Side-chain changes in a minibinder against a halobacterial HTH-type transcriptional regulator

Target sequence: MTTDDSSEDPADGDAAGPEAVERARERVIEAMERSAEIYGLNRSYGRLYGTLFFADDPVSLDELVAESGYAKSTISTAMKDMERLHLVHRRSVPGEGKKAFFEAERDFWTVLQEFLRREVRREIDTMTRALEEAEAALEGVDDERARSDLEKVRDLRRTYERSEQLVGILTGSSVDRLTGLVDRLRRE

Starting binder, 88 residues: SSSSFFSGSGRKKKIKSFFKFLSQLNVLEISELTGDPDLARKLEKLQEDFFDNPDFTESDLEDFYDENGDNPDGAQFVLMLYLMRLFL

This is the structural model for those sequences.
Amino acid sequence: MTTDDSSEDPADGDAAGPEAVERARERVIEAMERSAEIYGLNRSYGRLYGTLFFADDPVSLDELVAESGYAKSTISTAMKDMERLHLVHRRSVPGEGKKAFFEAERDFWTVLQEFLRREVRREIDTMTRALEEAEAALEGVDDERARSDLEKVRDLRRTYERSEQLVGILTGSSVDRLTGLVDRLRRE
Amino acid sequence: SSSSFFSGSGRKKKIKSFFKFLSQLNVLEISELTGDPDLARKLEKLQEDFFDNPDFTESDLEDFYDENGDNPDGAQFVLMLYLMRLFL
Repeated sequence: MTTDDSSEDPADGDAAGPEAVERARERVIEAMERSAEIYGLNRSYGRLYGTLFFADDPVSLDELVAESGYAKSTISTAMKDMERLHLVHRRSVPGEGKKAFFEAERDFWTVLQEFLRREVRREIDTMTRALEEAEAALEGVDDERARSDLEKVRDLRRTYERSEQLVGILTGSSVDRLTGLVDRLRRE
Repeated sequence: SSSSFFSGSGRKKKIKSFFKFLSQLNVLEISELTGDPDLARKLEKLQEDFFDNPDFTESDLEDFYDENGDNPDGAQFVLMLYLMRLFL
């Protein structure tokens, strides 16, 4: 027969196991909080992401206030920002009405791919357009400086074309294809 | 529609800050959660050199990949750094 569990949390009680796990989680959360601050981001991003990372279920704003120690307005702003960054996902829970719940994206590969699709590709597109315009303006100009600048523009354009190819591969790739990708970068 | 979180003045600096944060989160995950603190130390040093060492080159990334790229976490980290060089 299965051991009972009517006395709840019975086999474990309040022994060192749950407390030790909670201390370990808090160390990681504190490190994430420090890392955000060190790198010039709001430190609440690190603590809130870490809190969500270790949660077993989606967490409401009120629960995040209780868990993190940040004010509710700070948490609301951080959740919006981290949603835009694909670090956090908003969830609806049936029976909770329109109350918002949140969970962390735990797959860093997914976060990286969304960052590539949204931010890096935008940067590449912007620079490629500017370089195409510069190339057109310099092409055919009978001037030594213009010919020198044209070569610099073309070199930079090739760099962005390679980077676009890299982004395309990474956003369509599994982790196993990463090894082939680094090899291709070394060949060129 | 999706608007860029990183807009306005200093966009590249904000992207750099976010990328540094992401890469450090990955280092912490490797060290504390997957239990490979040796790789995490190497990645943290690699990141430090990438951002702060003016003598750091793409050859240094390739050397790291040769030594650590059989580990998917190491390979992923190198690729993240390769792309961030566009913003430096």

The site on this regulator was mostly helical. Binder helix 1 lay along target residues including M32, Y39, L85, F108 and F115, while binder helices 3 and 4 reached target W109, L170, V182 and R186. All structures and binding effects described here came from computation rather than experiment. Each step changed the incumbent, the best binder so far.

Step 1. L28→I/E32→L changed binder helix 1, where L28 had rested on target A31 and M32, and E32 on target V28. Following these changes, the complex was predicted to be much more stable, and the variant became the incumbent. I28 kept target M32, while L32 touched both V28 and F53. Replacing a charge with leucine plausibly suited this nonpolar patch, although neither change was tested alone.

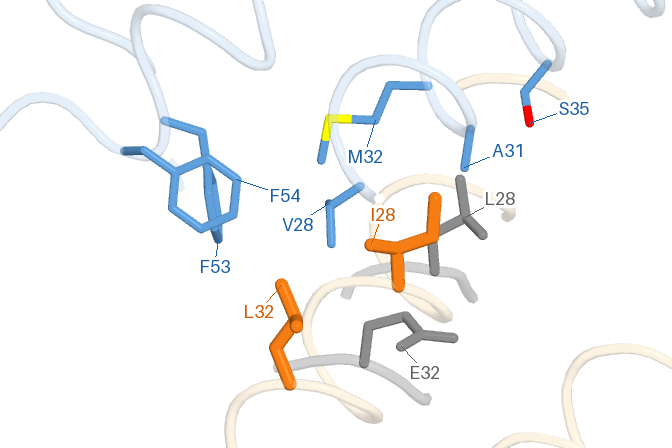
L28→I/E32→L near target V28, M32 and F53, with old side chains gray, new ones orange and target residues blue. Dashes in these pictures mark polar contacts in a single prediction; the discussion ignores those that don't recur across predictions.

Step 2. F5→Y/Q47→W altered the binder's N-terminal loop, where F5 had touched target D81 and L85, and helix 2, where Q47 had grazed target Y39. The predicted effect was strongly unfavorable for binding, and the incumbent stayed. Y5 added target L41 and Y45, and W47 leaned on Y39, but binder S17 lost its hydrogen bond to the Y39 backbone. The bulkier rings may have disturbed the seating of helix 1.

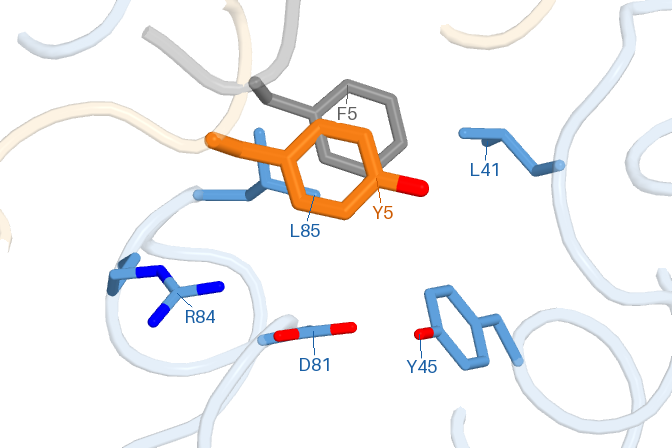
F5→Y beside target L41, Y45, D81 and L85.

Step 3. In Q24→R/L43→A, Q24 of binder helix 1 had packed against and hydrogen-bonded to target Y39, while L43 of helix 2 had no stable partner on the target. Put simply, the pair was predicted to make the binder stick more tightly, and it was carried forward. R24 still lay against Y39, whose hydrogen bond now came from binder Q47, and A43 stayed clear of the target. Arginine can sit well on an aromatic ring, but the contacts did not clearly explain the gain.

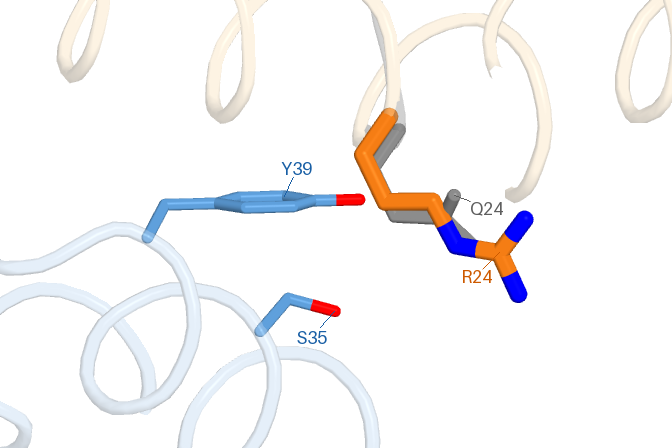
Q24→R beside target S35 and Y39.

Step 4. F19→L/L25→P changed binder helix 1, where F19 had packed against target L112 and F115, and L25 against target M32, Y49 and F108. Against the incumbent, the variant lost heavily on predicted affinity and was dropped. It could not be placed on the target with confidence. Proline lacks the backbone NH that a helix needs, making it the likelier cause, though the smaller L19 may have contributed.

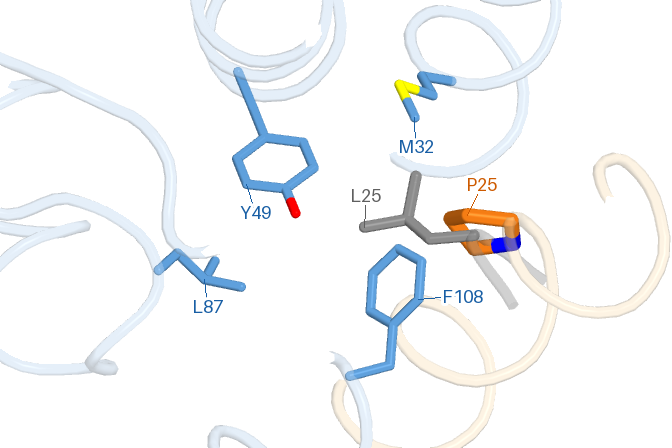
L25→P near target M32, Y49 and F108.

Step 5. N26→S/E62→K replaced N26 in binder helix 1, which had touched target F108, and E62 in helix 3, which had only brushed target R186. The modelled complex was about equally stable afterward, so the incumbent remained. S26 hardly reached F108 and K62 had no consistent contact, suggesting that neither original contact contributed much.

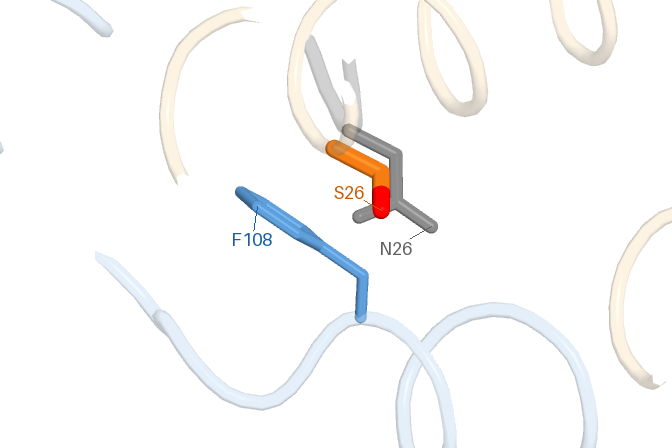
N26→S beside target F108.

Step 6. R24→V/Q76→D replaced the binder arginine on target Y39 and a helix 4 glutamine that had packed against target W109 and V175. The computed effect on binding was very unfavorable, and both changes were discarded. V24 still touched Y39, but D76 lost W109 and sat near target D176. Repulsion between the acids and poorer cover of the tryptophan were plausible causes, though valine's share was unknown.

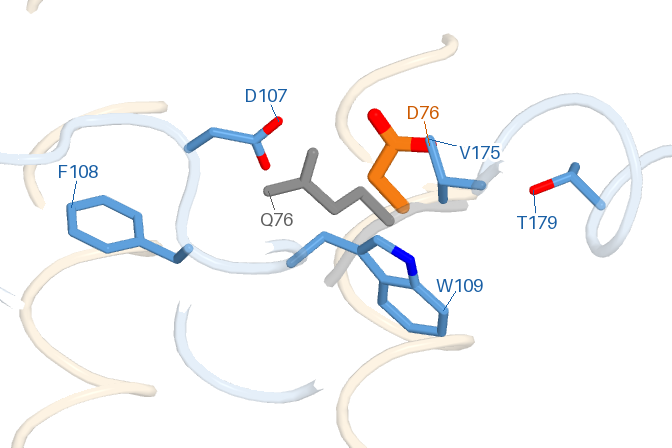
Q76→D near target D107, W109 and V175.

Step 7. S17→D/L32→M changed binder helix 1. S17 had touched target L41 and hydrogen-bonded to the backbone of target Y39, while L32 had covered target V28 and F53. This binder was expected to stick much as before and was not adopted. D17 rested on Y39 without the hydrogen bond, and M32 of the binder lay on target R27 and V28. Binder L33 picked up target F53 and F54, perhaps compensating.

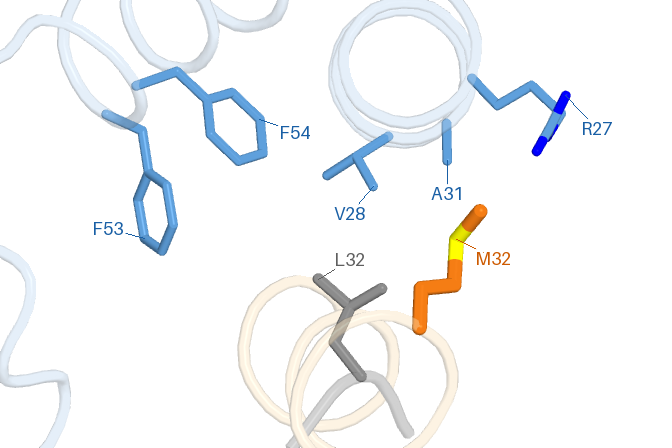
L32→M near target R27, V28 and F53.

Step 8. I15→K/E62→K altered I15 of binder helix 1, which had lain on target F115, and E62, at the fringe of target R186. The variant roughly tied on predicted affinity, leaving the incumbent in place. K62 made no lasting contact, while K15 still touched F115, probably through the hydrocarbon part of its side chain. Binder R11 lost its salt bridge to target E119 at no evident net cost.

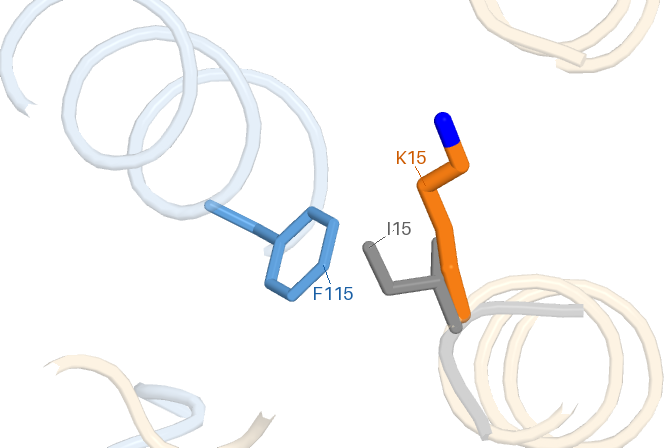
I15→K beside target F115.

Step 9. F18→V/Q76→G replaced F18 in binder helix 1, which had packed against target L85, L87 and F115, and Q76, the partner of target W109 and V175. With these changes the complex was predicted to be far less stable, and they were rejected. V18 no longer reached L87, G76 had no steady contact, and binder F5 and F6 came off target L85. Both smaller residues probably left gaps, and glycine may also have weakened helix 4.

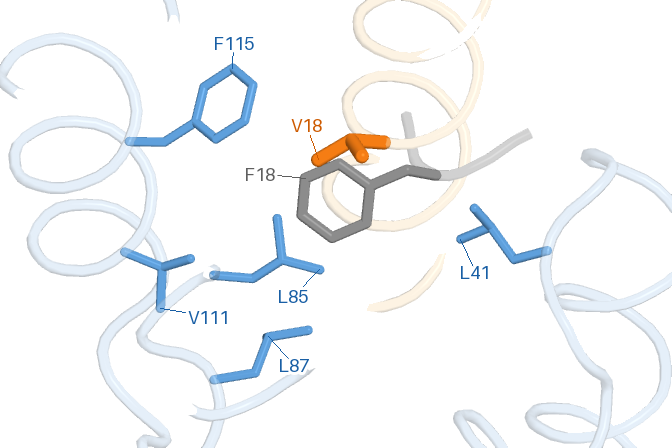
F18→V near target L85, L87 and F115.

Step 10. In K20→M/E62→L, K20 of binder helix 1 had leaned on target Y39, and E62 had skimmed target R186. The predicted effect was essentially neutral, and the incumbent stood. M20 kept the contact with Y39, and L62 settled against R186. Neither position seemed to depend on its charge, nor to gain from becoming nonpolar.

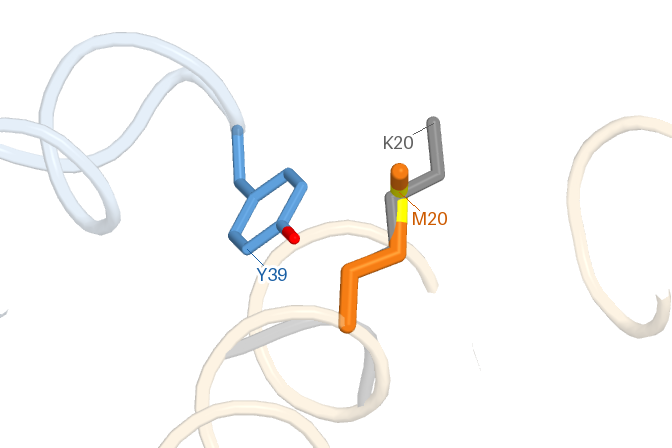
K20→M beside target Y39.

Step 11. F6→L/Y65→L replaced binder loop residue F6, which had touched target L85 and F115, and Y65 of helix 3. That tyrosine had packed on target V182 and hydrogen-bonded to target D183 and the T179 backbone. In short, the binder was predicted to hold on about as tightly as before, and the pair was not kept. Both leucines made only glancing contact. The lost hydrogen bonds may have been worth little, or were offset as binder R11 gained a salt bridge to target E123 and binder F18 reached target V111.

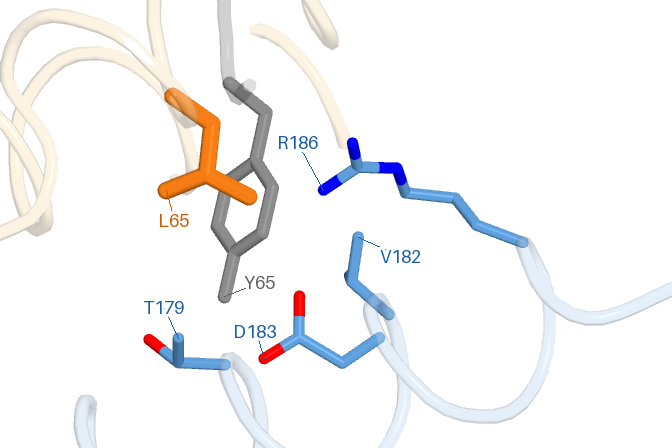
Y65→L near target T179, V182, D183 and R186.

Step 12. Q47→K/Q76→E put charges in place of binder Q47, hydrogen-bonded to target Y39, and Q76, which lay against target W109 and V175. The variant lost to the incumbent by a wide margin in computed affinity and was set aside. K47 kept the hydrogen bond. E76 packed on W109 and bonded to its backbone, but left V175 and approached target D107. As in step 6, an acid at 76 faced another acid, which suggested repulsion without clearing K47.

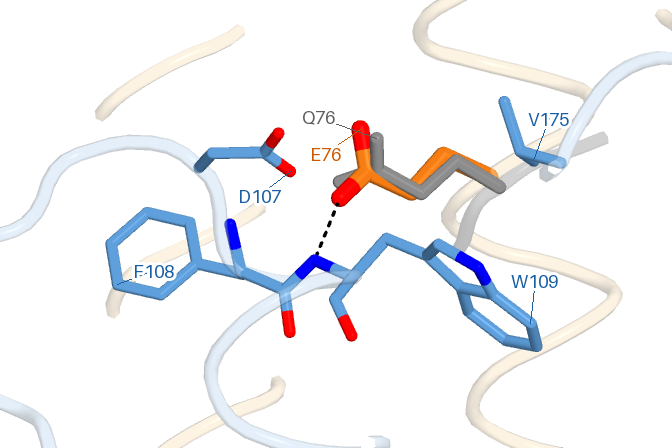
Q76→E near target D107, W109 and V175.

Step 13. E29→Q/Q47→A changed E29 of binder helix 1, which had touched target F108, and Q47, the hydrogen-bond partner of target Y39. The predicted stability of the complex was little changed, so the incumbent was retained. Q29 kept F108 and bonded to the backbone of target R106, while A47 lost contact. Either the Q47 bond was dispensable or the new one made up for it.

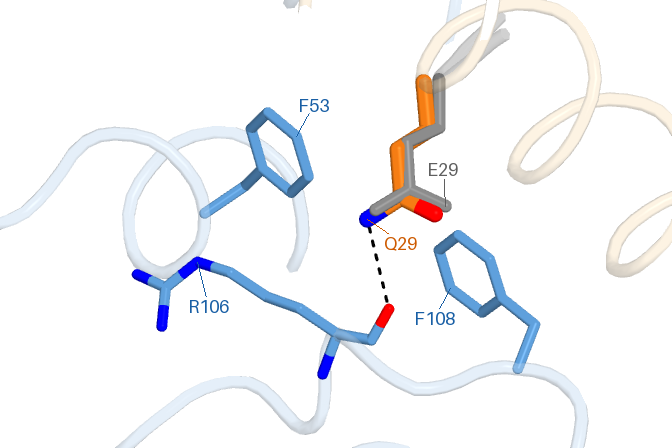
E29→Q near target R106 and F108.

Step 14. S3→D/F21→W altered binder loop residue S3, just within reach of target R84, and F21 of helix 1, nestled among target A36, L41, G46 and L87. The modelled effect on binding was about neutral, and neither change was carried forward. D3 grazed target T77. W21 kept the old contacts, added target Y39 and Y45, and hydrogen-bonded to target S35 and the M32 backbone. The pocket apparently had room for tryptophan, but the extra contacts brought no net gain.

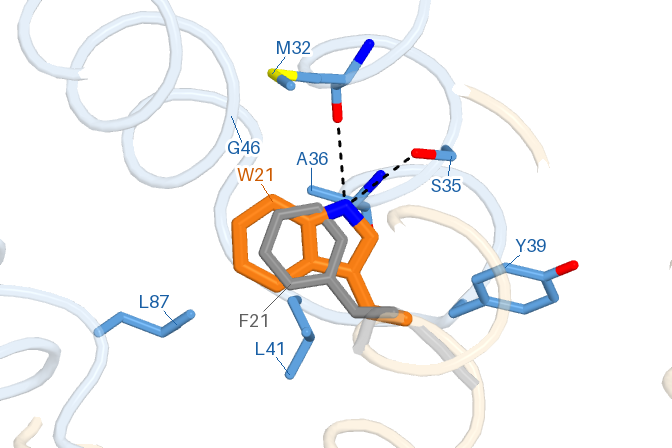
F21→W among target M32, S35, A36, L41 and L87.

Step 15. R11→M/L25→F changed binder helix 1, where R11 had formed a salt bridge with target E119 and L25 had sat among target M32, Y49 and F108. This binder was predicted to stick much less tightly and was discarded. M11 touched target E123, and F25 added target S35, while binder F5 and F6 left target L85. Since the E119 bridge had gone without a net penalty in step 8, crowding by F25 was a plausible cause, though removing arginine could also have mattered.

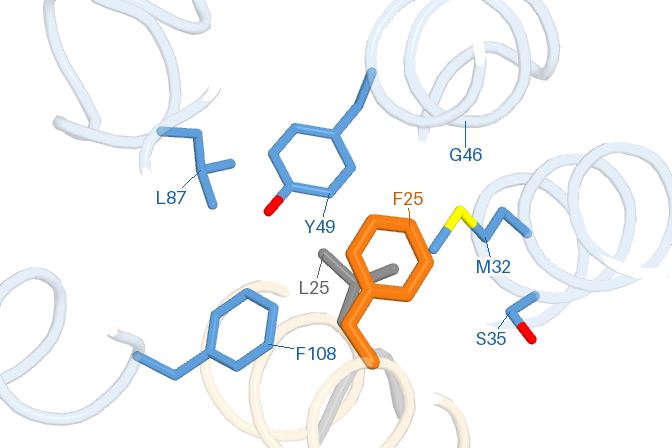
L25→F among target M32, S35, Y49 and F108.

Step 16. F5→Y/F18→N replaced binder phenylalanines that had shared target L85, with F18 also covering target L87 and F115. The variant fell far behind the incumbent on predicted affinity and was rejected. The binder shifted on the target, Y5 lost steady contact, and N18 kept only L85. A small polar residue probably suited this greasy surface poorly, although F5→Y had also been part of the loss in step 2.

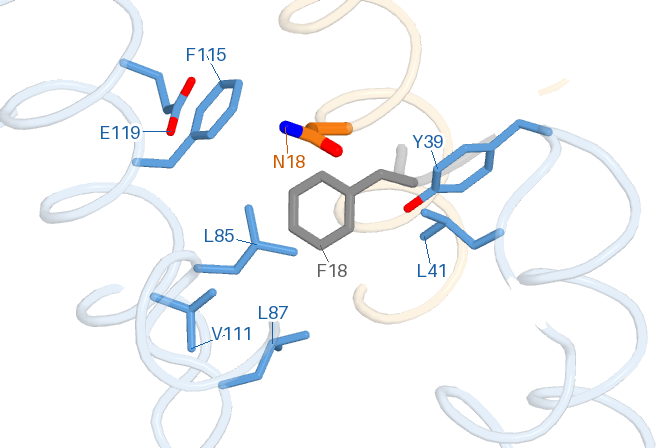
F18→N near target L85, L87 and F115.

Step 17. In K13→E/F87→Y, K13 of binder helix 1 had made no regular target contact, while F87 of helix 4 had touched target L116. The resulting complex was computed to be about as stable, and the incumbent stayed. E13 remained clear of the target, and Y87 added target E119 and V120. The interface edge probably had room for the hydroxyl without rewarding it.

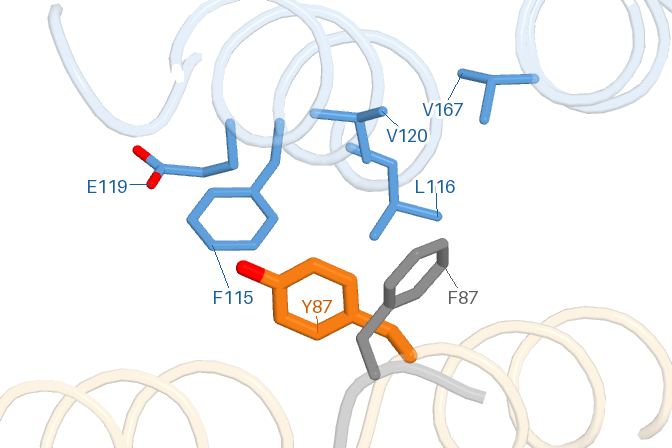
F87→Y near target L116, E119 and V120.

Step 18. F21→W/M80→A changed binder F21, in its pocket by target A36, L41, G46 and L87, and M80 of helix 4, which had touched target F108, W109 and L112. The predicted effect was close to neutral, and the variant was not adopted. W21 repeated its contacts from step 14, while A80 kept only W109. Since tryptophan had also featured in that tie, the long methionine appeared dispensable.

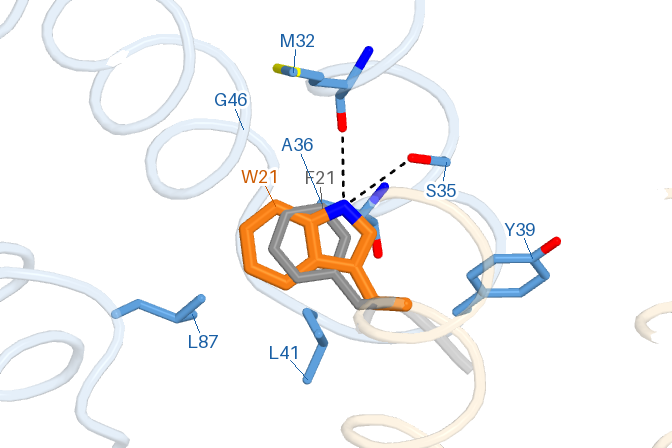
F21→W among target S35, A36, Y39, L41 and G46.

The best design overall was the incumbent from step 3, carrying L28→I/E32→L/Q24→R/L43→A. It had a confidently modelled interface and was predicted to bind far better than the starting binder.

Final sequence: SSSSFFSGSGRKKKIKSFFKFLSRLNVIEISLLTGDPDLARKAEKLQEDFFDNPDFTESDLEDFYDENGDNPDGAQFVLMLYLMRLFL

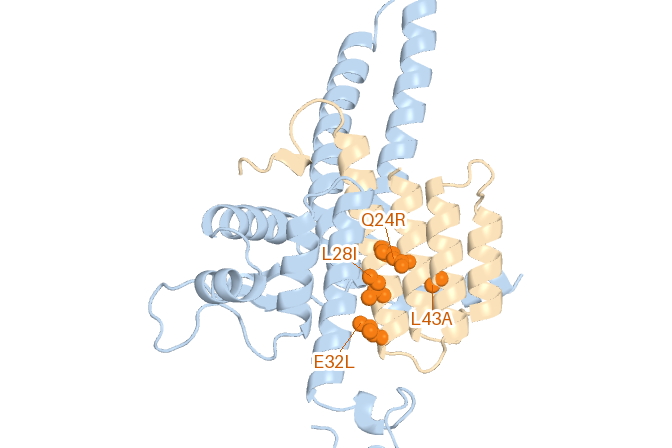
The whole final complex, with the target pale blue, the binder pale orange and side chains that differ from the start as orange spheres.

The predictions favored a largely nonpolar face on binder helix 1, though paired changes left each position's share uncertain. That face had phenylalanine at 18 against target L85, L87 and F115, leucine at 25 against target M32, Y49 and F108, and phenylalanine or tryptophan at 21 near target L41. The largest predicted gain came with isoleucine at 28 and leucine at 32, facing target M32, V28 and F53, and methionine also served at 32. Arginine at 24, on target Y39, accompanied the other gain. On helix 4, the predictions favored keeping uncharged glutamine at 76, against target W109 and V175 and near the target's acids D107 and D176.

The choices to avoid, each seen in pairs predicted to bind far worse, were acids or glycine at binder position 76, valine or asparagine at 18, proline or phenylalanine at 25, and tyrosine at 5. Binder positions 20, 62 and 65 appeared tolerant, and extra contacts or hydrogen bonds did not reliably improve predicted binding.